Substitutions in a nanobody against glycine cleavage system H protein

Our target was the glycine cleavage system H protein of Clostridium botulinum.

Here is its sequence: MKVLNNLLYTGDHEWIRVEDNKAYIGISDCAQRMLSDIVFVELPEVDDEIAKGETFATIESVKAASDSYMPVSGTIVEINEELEDNPAALNEDPYGSWIIAVEMSDKSELEELIKPEVYEKICEELDKEA

And here is the starting nanobody, numbered sequentially rather than by an antibody scheme: QLQLVESGGGLVQAGGSLRLSCTASGRTYVMGWFRQGPGKEREFVASIESFLGKAYYADSVKGRFTISRDNAKNTLYLQMNSLKSEDTAVYYCAKDIDYSGIIGPDTDLDELVWGKGTRVTVSS

The two are predicted to dock like this:
Amino acid sequence: MKVLNNLLYTGDHEWIRVEDNKAYIGISDCAQRMLSDIVFVELPEVDDEIAKGETFATIESVKAASDSYMPVSGTIVEINEELEDNPAALNEDPYGSWIIAVEMSDKSELEELIKPEVYEKICEELDKEA
Amino acid sequence: QLQLVESGGGLVQAGGSLRLSCTASGRTYVMGWFRQGPGKEREFVASIESFLGKAYYADSVKGRFTISRDNAKNTLYLQMNSLKSEDTAVYYCAKDIDYSGIIGPDTDLDELVWGKGTRVTVSS
């Protein structure tokens, strides 16, 4: 499983890449492996205000459906519309296939997120159980 | 401050059932149940992660207990069926402080946040 060192992670396997007050959010390689073939992504709307821990997307695979949760509170400023036509991009390139970009409303919430070193251990534990 | 509040304990006859609940005040990723019988150390009962709801059980409760969670309510449940006198204990809800892995039998108890516990007594 691949874990990037320049990201923060959640226990629900979302990644976040922070760029000043803006952040890009997607699902990790660990998440897409557990989901298997992704066939549908339900995206939010631009300008939606969503709090940390609330659902921003639903991802459906041949195996399961899973909600994705906001790592931080914020306003949706971009959605990756390519995922409507090509949801498999999340399998092929999970770290290049961001789902949303948000303007964060409370950057202190980043302090609660999981650093790459800790997240890698979580993925290794799950891989052994698979 | 994040809090865990258990409920559902009580007195029940052997062979009976109880359902325990634990409500968390904040977002959690891995939660579980431990129990402590008289004069014993706390022992793992069951855990569940939030992503796909994968559950883990101690051998002593497999097939009798079912752990589940409602992510929208931040609530963890333990359905206990076919109760035995050996199940008599204080049951504790727990979560991982740092999200460092799966909660299981070998989890360092000092890495967990605990509720106050709910007592289950199984009478013969």
């Amino acid at each position: 499983m691949k874990v990037l060192n320049n990201l923060l992670y959640t226990g629900d396997h979302e990644w976040i890449r922070v760029e000043d007050n803006k952040a890009y959010i997607g699902i990790s390689d660990c998440a897409q492996r557990m989901l298997s073939d992704i066939v549908f992504v339900e995206l939010p709307e631009v300008d939606d205000e969503i709090a940390k821990g609330e659902t921003f997307a639903t991802i459906e695979s041949v195996k399961a459906a899973s909600d994705s949760y906001m790592p931080v509170s914020g306003t949706i400023v971009e959605i990756n519309e390519e995922l409507e036509d090509n949801p498999a991009a999340l399998n092929e390139d999970p770290y290049g296939s961001w789902i949303i970009a948000v303007e964060m409303s409370d950057k202190s919430e980043l302090e609660e997120l999981i650093k790459p070193e800790v997240y890698e251990k979580i993925c290794e534990e799950l891989d052994k159980e698979a | 401050q994040l809090q865990l509040v258990e409920s559902g304990g009580g007195l029940v006859q052997a062979g009976g059932s109880l359902r325990l609940s634990c409500t968390a005040s904040g977002r959690t990723y891995v939660m579980g149940w431990f129990r402590q019988g008289p004069g014993k150390e706390r022992e793992f009962v069951a855990s569940i992660e939030s992503f796909l709801g994968k559950a883990y059980y101690a051998d002593s409760v497999k097939g009798r207990f079912t752990i589940s969670r409602d992510n929208a309510k931040n609530t963890l449940y333990l359905q206990m069926n076919s109760l035995k006198s050996e199940d008599t204990a204080v049951y504790y809800c727990a979560k991982d402080i740092d999200y460092s892995g799966i909660i299981g039998p070998d989890t360092d108890l000092d890495e967990l946040v605990w509720g106050k516990g709910t007592r289950v007594t199984v009478s013969s």

Every structure and effect I will describe came from prediction, and none from measurement.

Let us begin with Y29A+L52I. The starting nanobody, our first reference, had no reliable placement on the target, so we could not say what its Tyr29 and Leu52 touched. The pair was computed to be unfavorable. Removing an aromatic ring and moving a side-chain branch left the placement unresolved, with no contacts to explain the result.

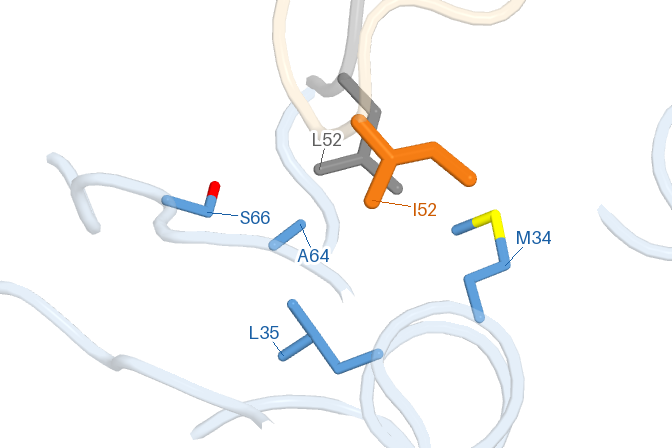
The L52I substitution, with the old side chain in gray, the new one in orange, and target residues Met34, Leu35, Ala64 and Ser66 in blue. Here and below, any dashes link polar atoms that lie close in one sampled model; the text follows the consensus of the predictions, so the two can differ.

In F51M+L52N, the binder's Phe51 and Leu52, their partners unknown, gave way to a flexible methionine and a polar asparagine. This was computed to be unfavorable too. Losing hydrophobic surface may have mattered, but without a trustworthy pose that remained a guess.

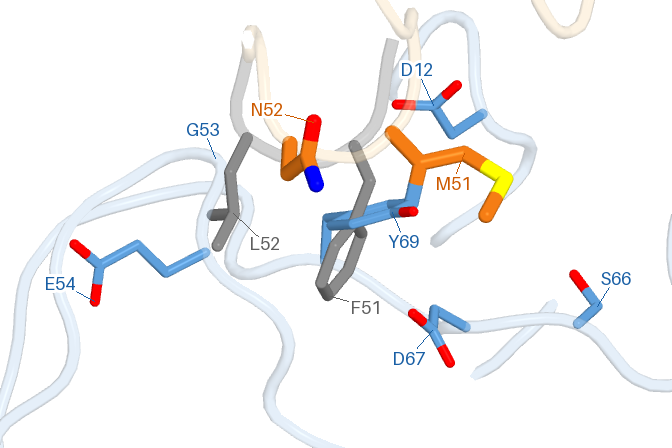
F51M+L52N near target Asp12, Ser66, Asp67 and Tyr69, with the old binder laid onto the new pose.

D96Q+I102F removed the charge of binder Asp96 and made Ile102 aromatic, again with no dependable contacts to start from. The computed effect was about neutral. The nanobody still found no definite position, and the reference stayed.

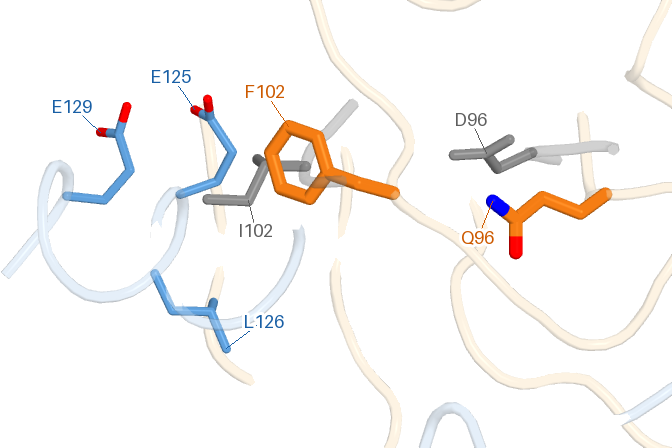
D96Q+I102F, shown with target Glu125, Leu126 and Glu129.

Now consider L52R+Y56L+G101R, which added two positive charges and removed a ring at binder positions whose partners were uncertain. The calculation came out unfavorable. The pose remained doubtful, and no single substitution could be blamed.

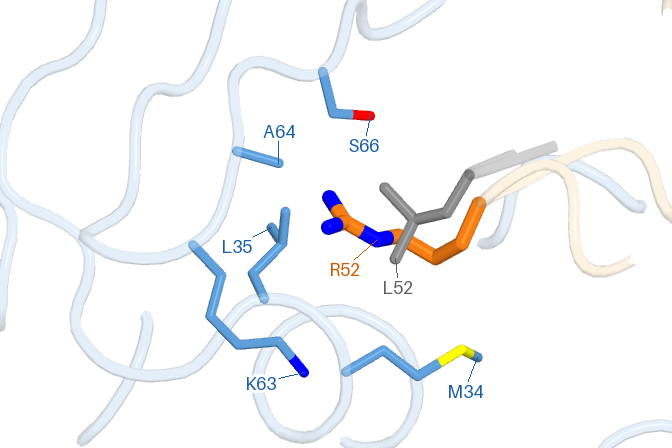
L52R beside target Met34, Leu35 and Lys63.

P105E exchanged the binder's rigid Pro105, which had no established contact, for an acidic glutamate. It was computed to make essentially no difference and was not kept. No convincing pose emerged.

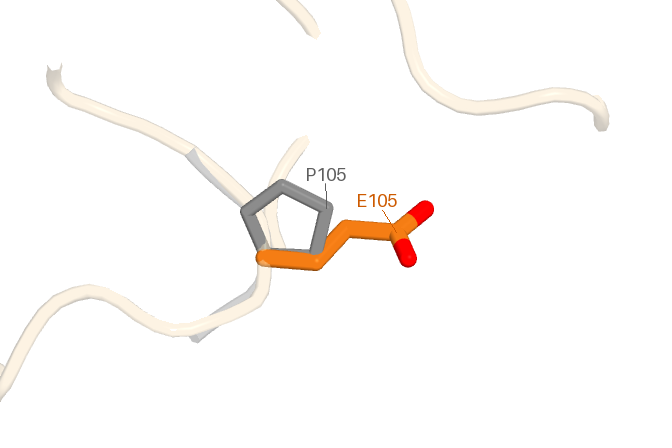
P105E, with the old binder laid onto the new pose and no target residue close enough to draw.

With R27W+Y29Q, binder Arg27 became a large aromatic residue and Tyr29 an amide. Neither original side chain could yet be placed against the target. The variant was computed to be unfavorable, and its uncertain structure offered no explanation.

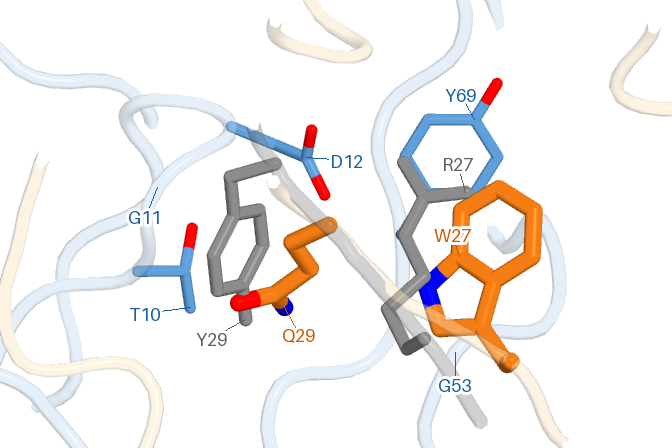
R27W+Y29Q with target Thr10, Gly11, Asp12, Gly53 and Tyr69.

Y56F took just the hydroxyl off binder Tyr56, whose surroundings were likewise undefined. This was computed to be favorable, and it became the reference. We now had a credible pose, with Phe56 resting against target Leu126 and Glu129. Plausibly, a plain ring suited the leucine and the carbon stem of the glutamate better than one carrying a hydroxyl.

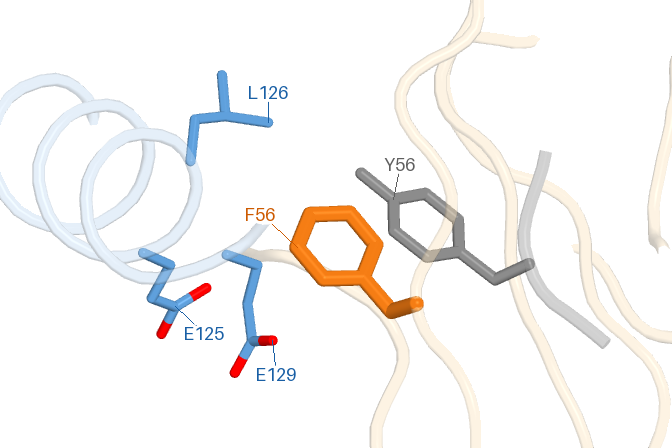
Y56F next to target Glu125, Leu126 and Glu129.

E49Y changed binder Glu49, which lay against Leu126 in a target helix. The computed outcome was favorable, so Tyr49 joined Phe56 in the reference. The tyrosine also met Leu126, perhaps offering it a broad, uncharged face while retaining a polar tip. Some contacts were given up: binder Lys54 lost its packing and its backbone hydrogen bond with target Glu129, and binder Ile102 left Leu126.

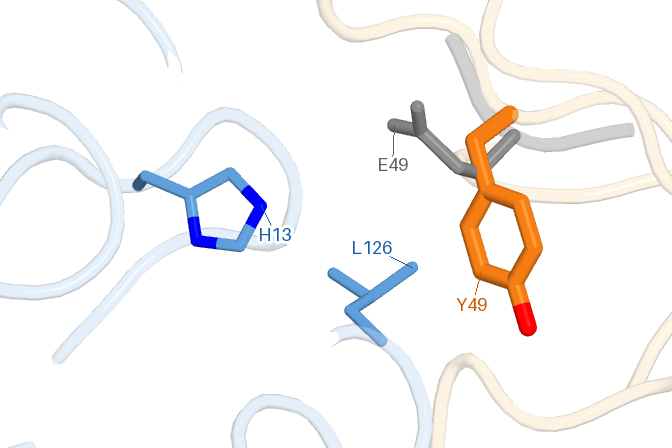
E49Y, shown with target His13 and Leu126.

Y29T+L52Y+I102V involved several patches at once. Binder Tyr29 had touched target Thr10, Gly11 and Asp12, while Leu52 met the target's helical Met34 and Leu35, and Ile102 met its Ile122 and Glu125. The combination was computed to be strongly unfavorable. The pose was no longer reliable. Threonine may have been too small, or tyrosine too bulky, but the effects could not be separated.

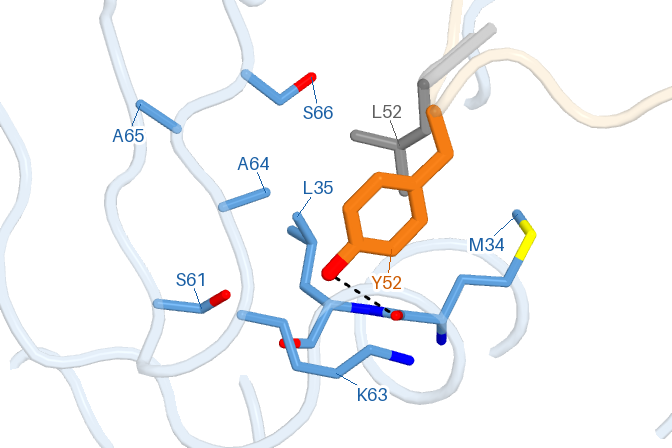
L52Y among target Met34, Leu35, Lys63 and Ser66.

Y49G+F56Y removed the side chain of binder Tyr49, which touched target Leu126, and restored the hydroxyl to Phe56, which touched Leu126 and Glu129. Together they were computed to be unfavorable. The nanobody shifted: Gly49 made no lasting contact, Tyr56 kept only Glu129, and binder Tyr29 lost target Thr10. The likely cost was that both positions had let go of Leu126.

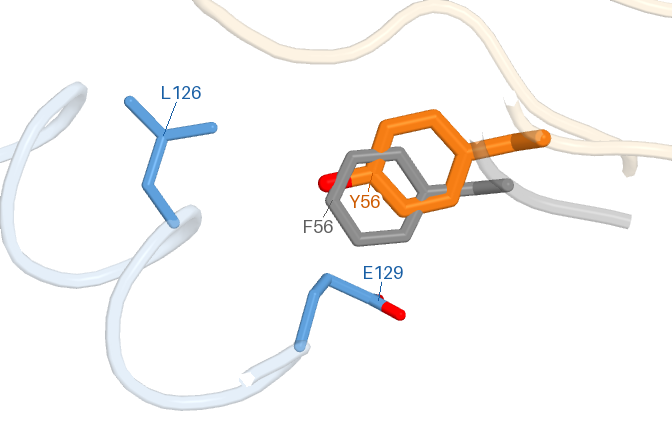
F56Y beside target Leu126 and Glu129.

What about F51R? Binder Phe51 sat among target Asp12, His13, Ala31, Met34 and Leu35. Arginine there was computed to be highly unfavorable, and the nanobody lost its defined placement. Despite the nearby aspartate, this largely nonpolar patch probably suited a ring much better than a charge.

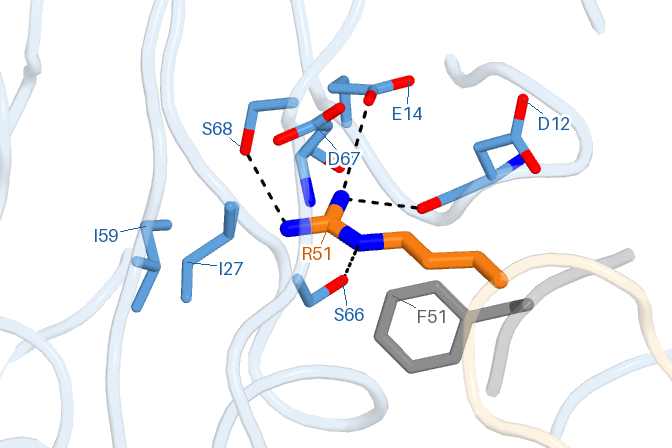
F51R with target Asp12, Glu14, Ile27, Ile59 and Asp67.

I102V+G104N shortened binder Ile102, which contacted target Ile122 and Glu125, and added a side chain at Gly104, which had no consistent partner. This pair was computed to be favorable and was carried forward. Val102 preserved both contacts, while Asn104 leaned on Glu125 and formed a hydrogen bond to it. That bond was a plausible source of the gain, although neither substitution was tested alone.

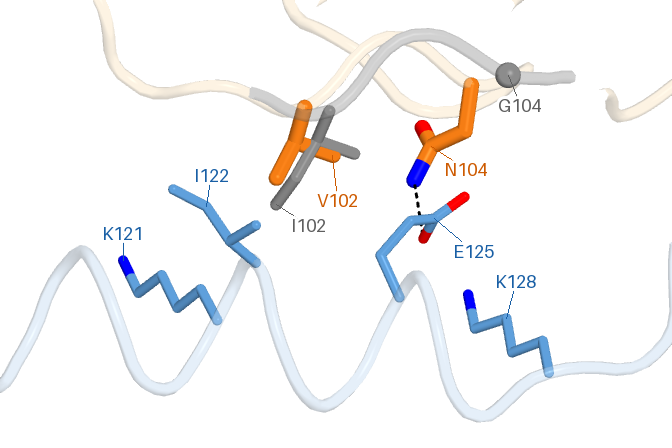
I102V+G104N along target Lys121, Ile122, Glu125 and Lys128.

Y49I replaced the binder's tyrosine against target Leu126 with a branched aliphatic residue. The computed effect was sharply unfavorable, and no dependable pose survived. Hydrophobicity alone was apparently insufficient here; isoleucine may have lacked the reach, shape or polar end of tyrosine.

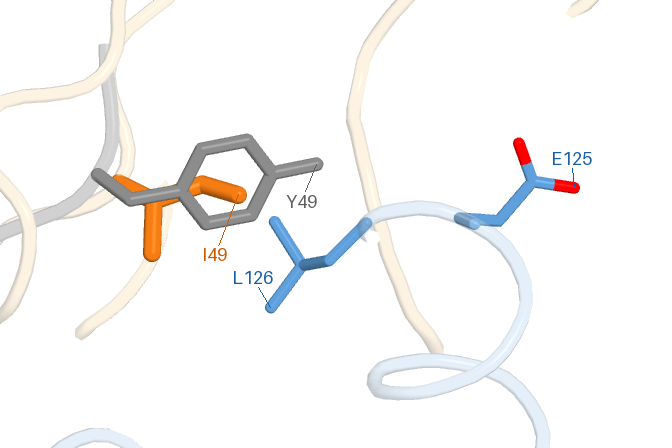
Y49I near target Glu125 and Leu126.

In Y49F+I103F, binder Tyr49, still against target Leu126, lost its hydroxyl, and Ile103, with no regular target contact, became aromatic. This was computed to be unfavorable by a wide margin. Phe49 still reached Leu126, and Phe103 found no stable partner. Binder Tyr99 gained contact with target Ile114, but Phe56 lost target Ala130, and Asn104 stopped packing against target Glu125. The missing hydroxyl or the added bulk could have been responsible; these modest contact changes did not explain so large a drop.

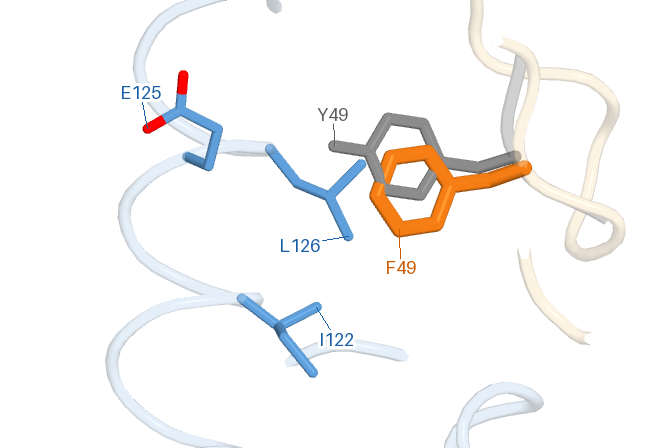
Y49F with target Ile122, Glu125 and Leu126.

S50N+D98S+Y99S altered binder Ser50, which hydrogen-bonded to target Asp12, along with Asp98, which had no persistent contact, and Tyr99, which grazed target Ile114. The variant was computed to be favorable and became the reference. Asn50 kept the bond to Asp12, Ser98 remained unengaged, and Ser99 just brushed target Val118, while binder Phe51 lost its contact with Asp12. The amide may have fitted the aspartate better, but the contacts did not reveal which substitution helped.

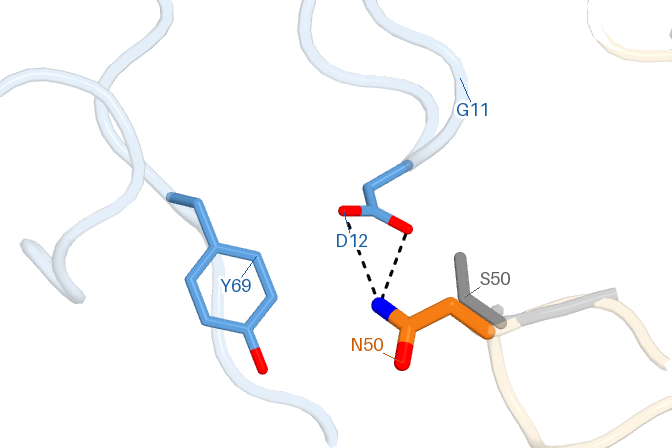
S50N beside target Gly11, Asp12 and Tyr69.

That variant was the best of the series, carrying E49Y+S50N+Y56F+D98S+Y99S+I102V+G104N. It was computed to be far more favorable than the start, with moderate confidence in its predicted interface.

Here is its sequence: QLQLVESGGGLVQAGGSLRLSCTASGRTYVMGWFRQGPGKEREFVASIYNFLGKAFYADSVKGRFTISRDNAKNTLYLQMNSLKSEDTAVYYCAKDISSSGVINPDTDLDELVWGKGTRVTVSS

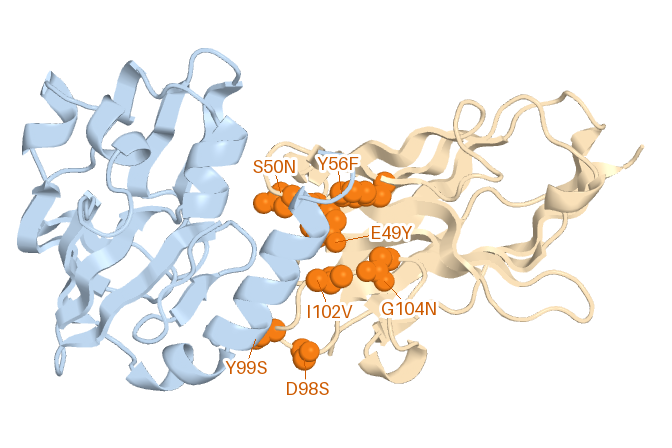
The whole final complex, with the target in pale blue, the binder in pale orange, and side chains that differ from the start as orange spheres.

So what did this target want from a binder? The predictions favored aromatic cover for target Leu126, with tyrosine at binder position 49 and phenylalanine at 56, while binder Lys54 hydrogen-bonded to that leucine's backbone. They also favored nonpolar side chains, the binder's Phe51 and Leu52, over target Met34 and Leu35. Along target Ile122 and Glu125, they preferred a small aliphatic residue at binder position 102 combined with a hydrogen-bonding amide at 104. Around target Asp12, the best design placed a salt bridge from its Arg27, a hydrogen bond from Asn50 and packing from Tyr29.

The clearest things to avoid, according to the predictions, were arginine at binder position 51 and isoleucine at 49. Variants replacing the binder's Arg27, Tyr29, Leu52 or Ile103 also fared worse, but always alongside other substitutions, so the case for preserving each of those was less certain.